# An antibody Fv against PqqD

Our target is coenzyme PQQ synthesis protein D (PqqD) from Clostridium.

Target sequence: MEFQNQQLVKWECNNWYIREDKLIQICTQDGGSVILNPVFSNIWVNINYEITLEELWNKVKDSVTWNQFENTIEELKLYNLIYIIDVEDEFNLIFG

Starting Fv, numbered sequentially along each chain: VH: QVQLVQSGAELKKPGSSVKVSCKASGYLSKYSAINWVKQAPGQGLEWIGRISYNSGMLHYNQDFKDKATLTVDKSTNTAYMELSSLRSEDTAVYYCARSEKTTLVDWGQGTLVTVSS VL: DIQMTQSPSTLSASVGDRVTITCKASENVNNRLSWYQQKPGKAPKLLIYGASSLHTGVPSRFSGSGSGTDFTLTISSLQPDDFATYYCGQDGGSPETFGQGTKVEVK

Computed backbone of the complex, before any changes:
């Protein structure tokens, strides 16, 4: 995975909470229950609805490695917990 | 290509718990997860949940979130499912299955858990 | 939950017959549909994934077709090894769900 200056990361699922063990639990719209590990939980909360990939990396780079960050983004995408959209593409969808 | 070997059959009393193991041999990609599936006697298949092998990310069927606890021990390549507060309706064969990007590819041989009064 | 409904529940057939099993999803599964074979006392075995892709090592007499909500497993010429129960399963939504099964038995 490489950065594009125009990429936004967005939460696909907004129904989540912090567990007693400090991990993030997500309640998906299709009735699933997802529990993130500590690294994923840290990255997840820093999305805060939406953020550019570059800004997200800058927020977490002191606490996670690049491999951890890349793997987190890839796995969250795989399970439809986040999605990534080009800022230009999002603009075209709204105003195109 | 990945072989999954599960622990042996269990006979348990109501109210107790059981922990089933699933040892993987072969290469597990970063997209591999260990899934658990219930098959009650004479019944079909019911997905319990999965745990991502590399990340430990958990995904539970809502119907099982208070029944099953999934873990993985990467040092032994072994996944575990613990069933709590056992009842007679928990009597079933439990399978582990390795997914690759959510497709269930390799299956363990199954573990019969019998809960008798 | 996405409900998966198989037809028929039981099917009697002879060696050499063309066998067709259908699976209907309660909503679109984006072709995330697999077919499994299960023999008594054995684990399920993957046959078809992505609605139509044949899993490695599966005989070519097995084929899958369909899209959207309607899917079909076909065995072009039934062999003695093919008497078993067949399940469809979807992983397009969560939780993953399975059809109730179709038993293919000797006529």
């Amino acid at each position: 995975m490489e950065f594009q200056n125009q990429q936004l990361v967005k939460w696909e699922c907004n129904n989540w909470y912090i567990r007693e063990d400090k991990l993030i639990q997500i309640c998906t719209q299709d009735g699933g229950s997802v529990i993130l590990n500590p690294v994923f939980s840290n990255i997840w909360v820093n999305i805060n609805y939406e953020i550019t990939l570059e800004e997200l990396w800058n927020k977490v780079k002191d606490s996670v490695t690049w491999n951890q960050f890349e793997n987190t983004i890839e796995e969250l995408k795989l399970y439809n917990l986040i999605y990534i959209i080009d800022v230009e593409d999002e603009f075209n969808l709204i105003f195109g | 290509q990945v072989q999954l070997v599960q622990s042996g059959a269990e006979l348990k009393k109501p109210g107790s718990s059981v922990k089933v193991s699933c040892k993987a041999s072969g290469y597990l990609s970063k997209y591999s997860a260990i899934n658990w599936v219930k098959q009650a006697p004479g019944q079909g298949l019911e997905w319990i949940g999965r745990i991502s092998y590399n990340s430990g990310m958990l995904h539970y069927n809502q119907d099982f979130k208070d029944k099953a606890t999934l873990t993985v021990d990467k040092s032994t390549n072994t996944a575990y499912m613990e069933l709590s507060s056992l009842r007679s309706e928990d009597t079933a064969v439990y399978y582990c299955a390795r997914s690759e990007k959510t497709t269930l590819v390799d299956w363990g041989q199954g573990t019969l858990v019998t809960v008798s009064s | 939950d996405i409900q998966m409904t198989q037809s028929p529940s039981t099917l009697s057939a002879s060696v050499g017959d063309r066998v067709t099993i259908t699976c209907k999803a309660s909503e679109n599964v984006n072709n995330r549909l697999s077919w499994y074979q299960q023999k008594p006392g054995k684990a399920p075995k993957l046959l078809i994934y992505g609605a139509s892709s044949l899993h490695t090592g599966v005989p070519s007499r097995f084929s899958g077709s369909g899209s959207g909500t309607d899917f079909t497993l076909t065995i072009s010429s039934l062999q003695p090894d093919d008497f078993a129960t067949y399940y469809c399963g979807q992983d397009g939504g969560s939780p993953e769900t399975f059809g109730q099964g179709t038993k293919v038995e000797v006529k």

All the structures and binding effects we discuss are computed predictions, not measurements.

## The heavy-chain loops and their neighbors

We begin with VH Y31R + M57H + L58A. VH Tyr31 grazes the target's Glu74 and Leu78. VH Met57 nestles among the target's Val34, Leu36, Phe40, Glu75, Tyr79 and Leu81, while VH Leu58 packs against its Ile35 and pairs with that backbone. Once these substitutions are made, the predicted interaction is severely undermined. No reliable pose emerges. A polar histidine may suit that largely hydrophobic patch poorly, but we cannot separate the three changes.

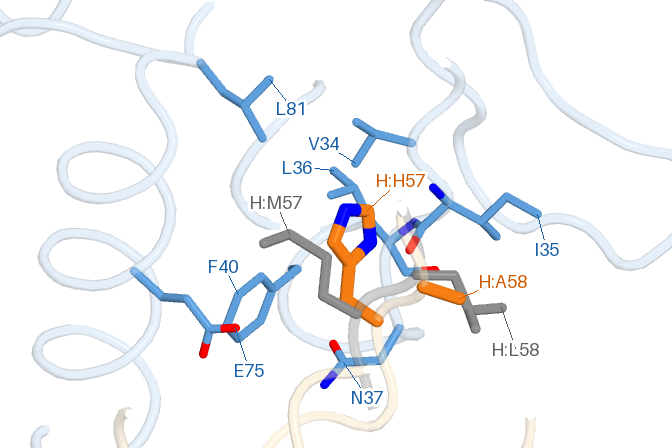
VH M57H + L58A, overlaid on the parent's pose near target Val34, Ile35, Leu36 and Phe40, with old side chains gray, new ones orange and target residues blue. Here and below, any dashes link polar atoms that lie close in one sampled model; some don't hold up in repeat predictions, and the text doesn't count them.

Design 2 tries VH Y31H alone, at the tyrosine that brushes target Glu74 and Leu78. Swap it in and the Fv is predicted to bind much like the parent sequence. The histidine packs on Leu78, so one flat ring seems able to replace another. We keep tyrosine.

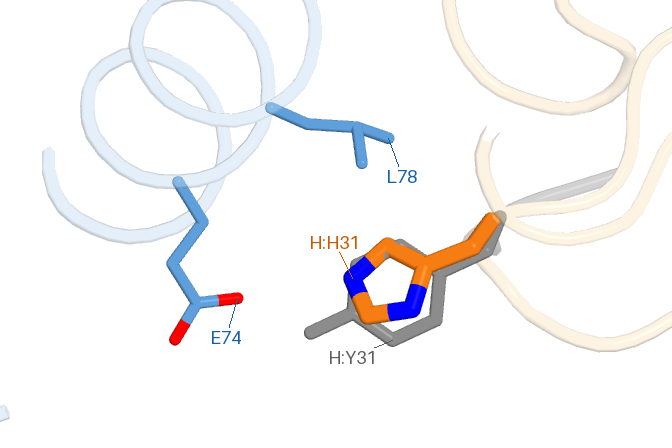
VH Y31H beside target Glu74 and Leu78.

Next comes VH L58Y + K101N with VL G93Y. VH Leu58 lies on target Ile35, VH Lys101 rests on target Leu78, and VL Gly93 skims target Asp30. This combination is likely a major setback. It has no dependable pose, perhaps because the tyrosines crowd the interface or the shorter asparagine cannot reach Leu78.

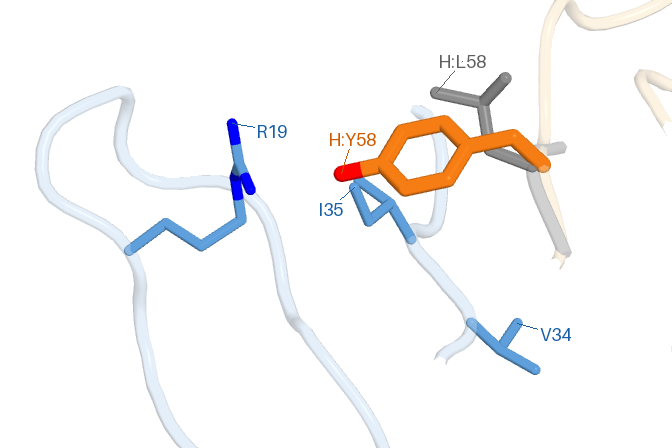
VH L58Y, overlaid on the parent's pose near target Arg19, Val34 and Ile35.

Design 4, VH S52R, replaces a serine that hydrogen-bonds to target Glu75. Once it is made, the modelled interaction is badly weakened, and the Fv finds no convincing placement. Arginine beside glutamate sounds attractive, but there is probably too little room for it.

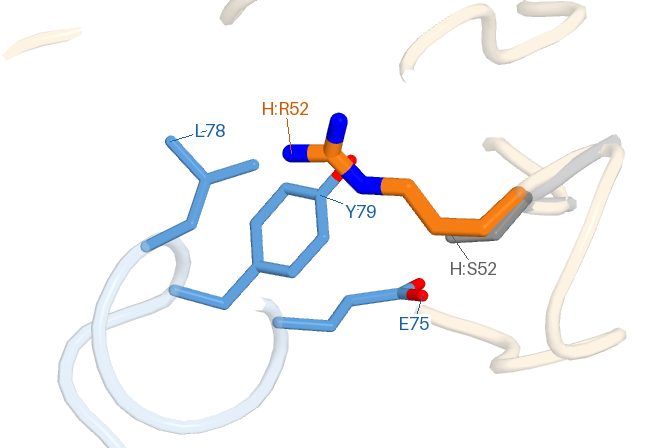
VH S52R, overlaid on the parent's pose near target Glu75, Leu78 and Tyr79.

Now take VH S52D + N54S with VL S94R. Besides the VH Ser52 bond to target Glu75, VH Asn54 brushes target Asn71, and VL Ser94 makes a backbone hydrogen bond with target Asp30. Swap these in and we expect a far weaker binder. The pose is uncertain. Aspartate could repel Glu75, though the other substitutions may share the blame.

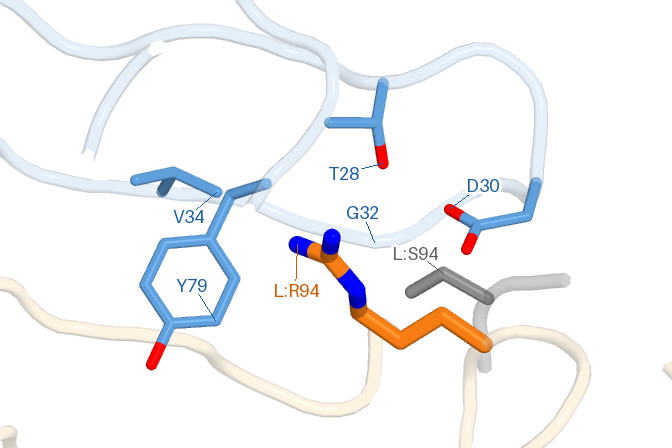
VL S94R with target Thr28, Asp30, Gly32, Val34 and Tyr79.

Design 6 is VH T102M, at a CDR-H3 threonine that packs against target Tyr79. This is likely an improvement, and it becomes the parent sequence. Methionine keeps that contact, and VL Pro95 now settles on target Gly31. A longer, flexible, nonpolar side chain plausibly fits the aromatic ring better.

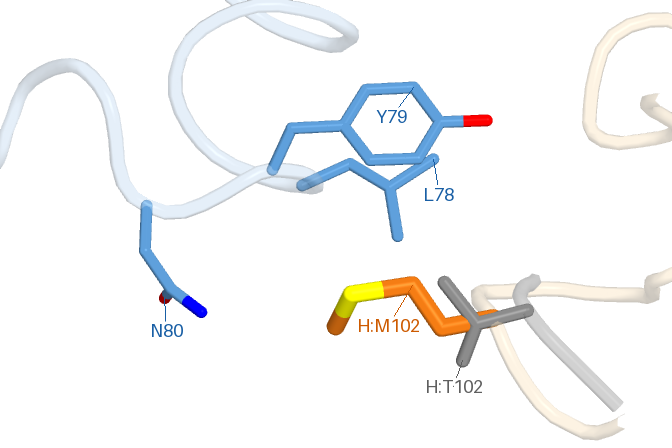
VH T102M near target Leu78, Tyr79 and Asn80.

## CDR-H2 and the surrounding rim

Design 7 combines VH Y31R + S55G with VL S94A. VH Tyr31 grazes target Glu74 and Leu78. VH Ser55 packs on target Phe40 and hydrogen-bonds to Glu75 and, through backbone, Asn37. In this parent, VL Ser94 makes backbone hydrogen bonds with target Thr28 and Gly32. Once all three are replaced, the predicted interaction is undermined.

The arginine stays marginal, the glycine keeps only the Asn37 bond, and the alanine loses both bonds. The salt bridge from VH Lys30 to target Glu74 also goes. Despite some new contacts nearby, these polar losses probably add up.

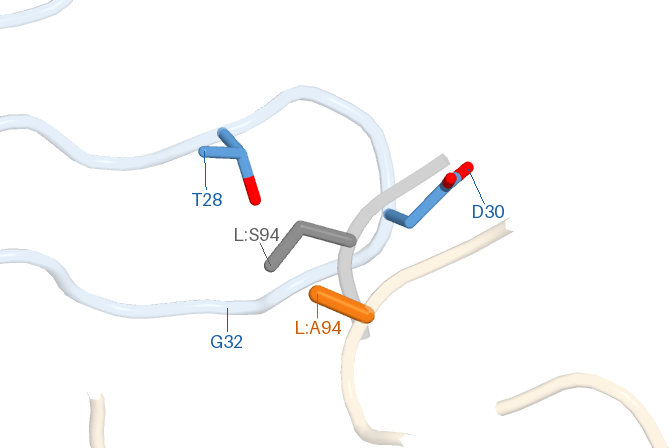
VL S94A near target Thr28, Asp30 and Gly32.

Design 8, VH G56T, changes a glycine with no lasting target contact. Swap it in and the Fv ends up a much stronger predicted binder, our new parent sequence.

The threonine pairs backbones with target Asn37, packs on Phe40 and hydrogen-bonds to Glu75. It takes over from VH Ser55 at Asn37 and Phe40, and from VH Ser52 at Glu75, while VH Met57 gains target Leu76. Threonine probably suits this spot because it offers both a methyl group for a ring and a hydroxyl for a carboxylate.

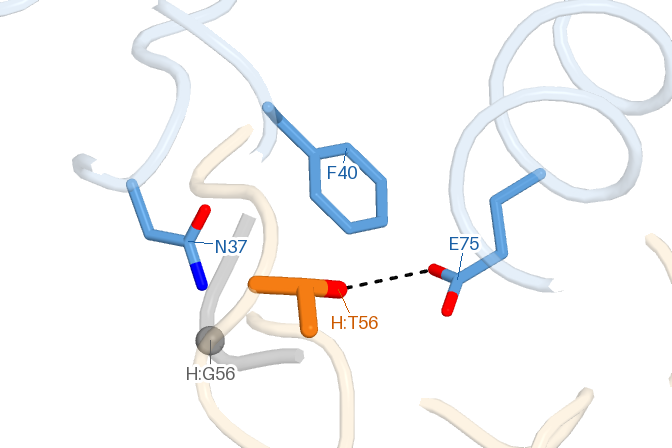
VH G56T with target Asn37, Phe40 and Glu75.

Next is VH Y31H + T56G + L58I, changing the marginal tyrosine, that new threonine and the leucine on target Ile35. This is likely a large setback. The histidine packs on target Leu78, and the isoleucine keeps the backbone pairing but not the packing. Glycine makes no stable contact, and the serines resume their old roles. Given design 8, losing threonine is the leading suspect.

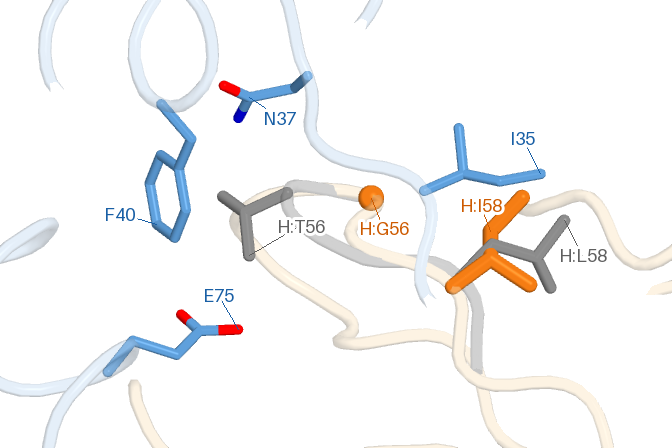
VH L58I + T56G near target Ile35, Asn37, Phe40 and Glu75.

Design 10, VL P95R, alters a proline lying against target Asp30 and Gly31. Once it is made, the predicted interaction is essentially preserved, and the parent stays. Arginine keeps the packing and adds a backbone hydrogen bond with Asp30, but VH Met57 loses target Val34 and Leu81. Gains and losses may cancel.

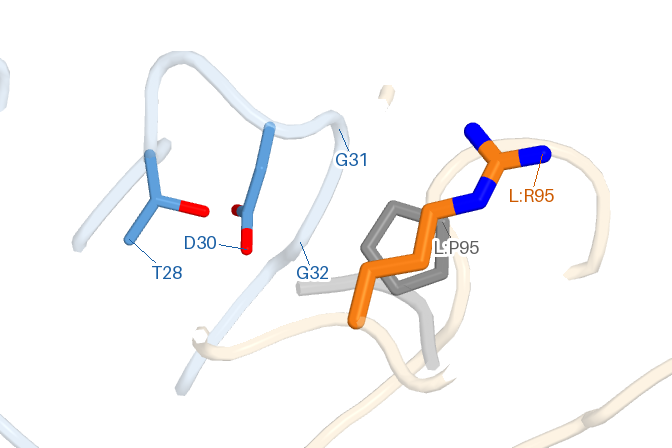
VL P95R near target Thr28, Asp30, Gly31 and Gly32.

With VH Y31L we return to the tyrosine, which now skims target Glu74, Leu78 and Tyr79. Swap in leucine and we get a far weaker predicted binder. It packs on Glu74, a poor partner for a purely nonpolar group. Since histidine is tolerated, a ring with some polarity may matter, though the contacts hardly explain so large a drop.

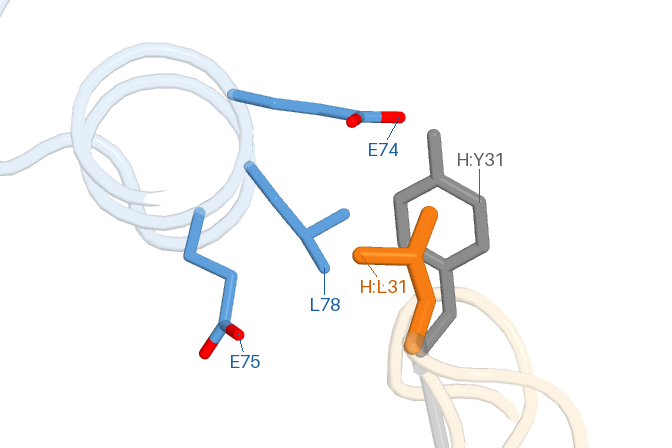
VH Y31L near target Glu74, Glu75 and Leu78.

## CDR-H3, CDR-L3 and the target's strands

Design 12, VH T103V, changes a threonine with no persistent target contact. It is likely a wash, so we leave it behind. The similarly shaped valine does not engage the target either.

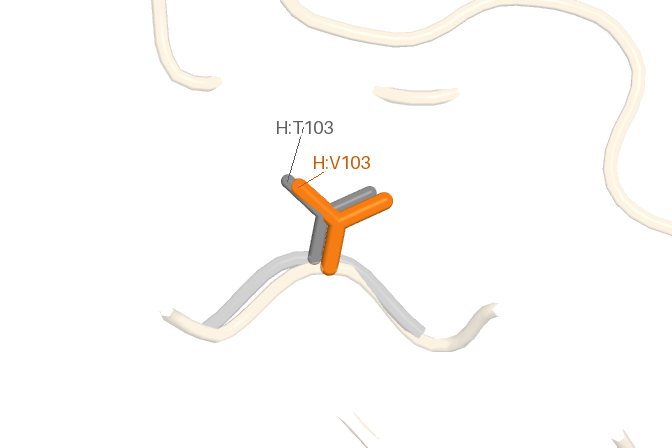
VH T103V, with no target residue close enough to draw.

Design 13 joins VH S52T + L58I with VL G92D. VH Ser52 now only brushes target Glu75, VH Leu58 packs and pairs with target Ile35, and VL Gly92 grazes target Asn80. Once these are made, the predicted interaction is strengthened, and all three enter the parent sequence.

VH Thr52 packs on target Tyr79, VL Asp92 makes a backbone hydrogen bond with Asn80, and VH Thr56 adds packing on Glu75. VH Ile58 retains just the backbone pairing. The new contacts may explain the gain, but no single substitution can claim it.

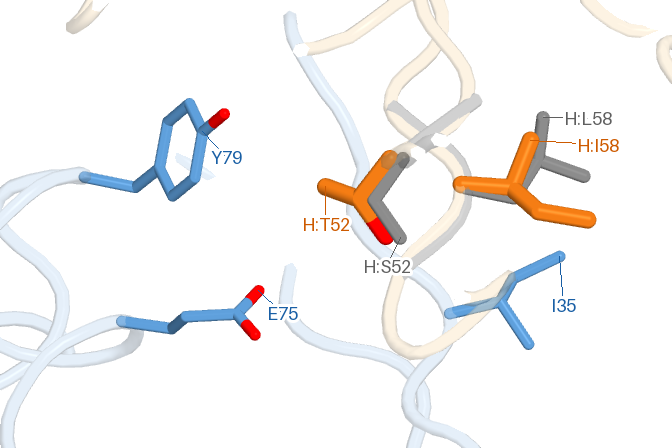
VH L58I + S52T near target Ile35, Glu75 and Tyr79.

Then comes VH S55D + T56G + I58L. VH Ser55 skims target Asn37, VH Thr56 holds Asn37, Phe40 and Glu75, and VH Ile58 pairs with target Ile35. Swap these in and the Fv is expected to bind far more weakly. No trustworthy pose remains. Removing threonine while adding negative charge near Glu75 is a plausible cause.

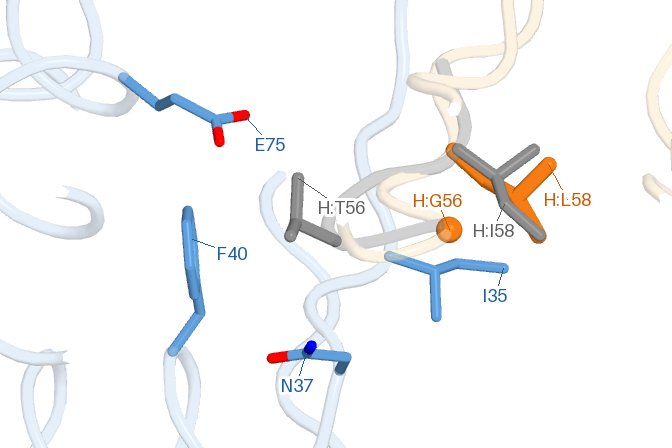
VH T56G + I58L, overlaid on the parent's pose near target Ile35, Asn37, Phe40 and Glu75.

Design 15 is VH R50V + I58Q with VL S94A. VH Arg50 lies against target Tyr79, VH Ile58 pairs with target Ile35, and VL Ser94 bonds to target Thr28 and Gly32. This is likely a severe setback. Without a credible pose, we can only suspect that disturbing both the Tyr79 and strand contacts is too much.

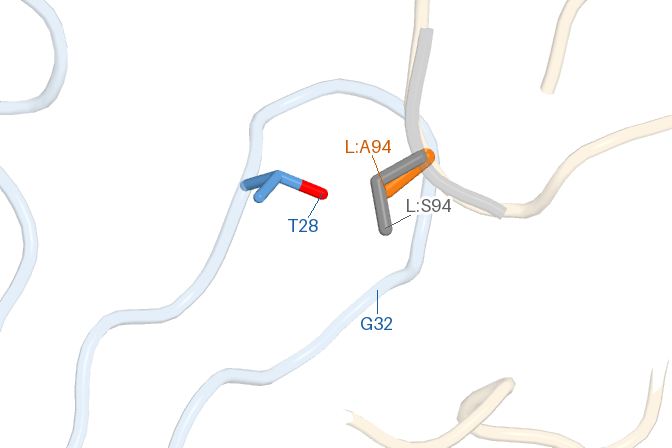
VL S94A, overlaid on the parent's pose near target Thr28 and Gly32.

Design 16, VL P95I, revisits the proline on target Asp30 and Gly31. Once it is made, the modelled interaction stays about the same, and we keep proline. Isoleucine holds both contacts, suggesting a tolerant position. VL Ser94 gains a hydrogen bond to target Thr28, but VL Asp92 comes close to the like-charged Asp30, and VH Met57 loses some packing.

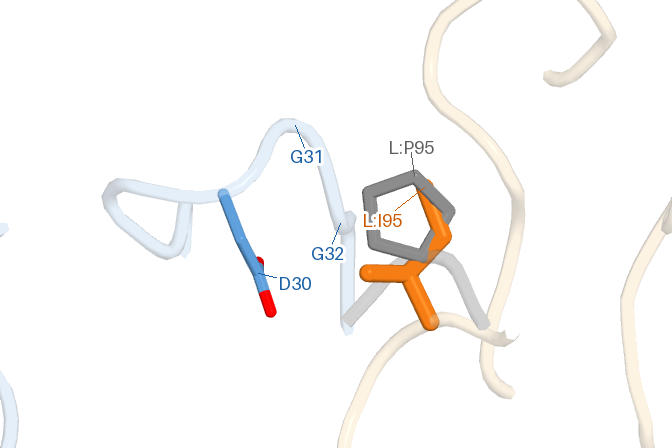
VL P95I near target Asp30, Gly31 and Gly32.

Design 17 is VH R50S + I58L + H59Q. VH Arg50 packs on target Tyr79, VH Ile58 pairs with target Ile35, and VH His59 touches target Val34 and Tyr79. Swap these in and we have a much weaker predicted binder. Glutamine keeps the histidine's contacts and leucine regains packing on Ile35, but serine loses Tyr79, and VH Met57 slips from target Leu76 and Leu81. Shortening the arginine is a likely cause, although no design tests it alone.

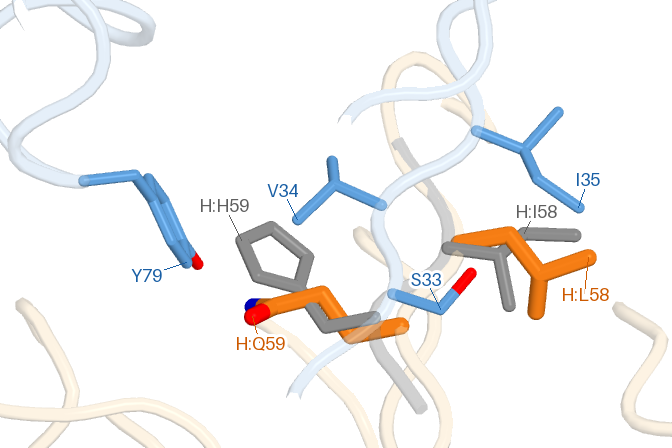
VH H59Q + I58L near target Ser33, Val34, Ile35 and Tyr79.

## The whole interface

The best is design 13, carrying VH S52T + G56T + L58I + T102M and VL G92D. It is predicted to bind far better than the starting Fv, in a confidently modelled pose.

Final sequence: VH: QVQLVQSGAELKKPGSSVKVSCKASGYLSKYSAINWVKQAPGQGLEWIGRITYNSTMIHYNQDFKDKATLTVDKSTNTAYMELSSLRSEDTAVYYCARSEKMTLVDWGQGTLVTVSS VL: DIQMTQSPSTLSASVGDRVTITCKASENVNNRLSWYQQKPGKAPKLLIYGASSLHTGVPSRFSGSGSGTDFTLTISSLQPDDFATYYCGQDDGSPETFGQGTKVEVK

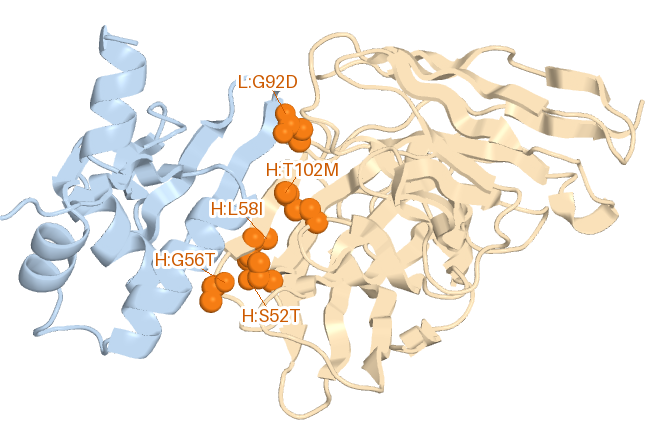
The final complex, with the target pale blue, the Fv pale orange and side chains that differ from the start as orange spheres.

So what does PqqD want? The predictions favor a binder that pairs backbones with the target's Ser33, Ile35 and Asn37, through VH Tyr60, Ile58 and Thr56, while VH Met57 covers the hydrophobic patch between strand and helices. The clearest gains come from threonine at VH 56, serving both Phe40 and Glu75, and methionine at VH 102, against Tyr79.

Around Tyr79, the favored design also has a long arginine at VH 50, a small neutral residue at VH 52 and histidine at VH 59. At the rim, VH Lys30 meets target Glu74, VH Lys101 rests on Leu78, and VL Asp92 and Ser94 supply hydrogen bonds. VL 95 and VH 103 tolerate the changes tried.

The predictions argue against arginine at VH 52, leucine at VH 31 and glycine at VH 56. Less certainly, since these changes come only in combinations, they discourage shortening VH Arg50, replacing VH Met57 or VL Ser94, and putting acidic side chains near the target's Glu75.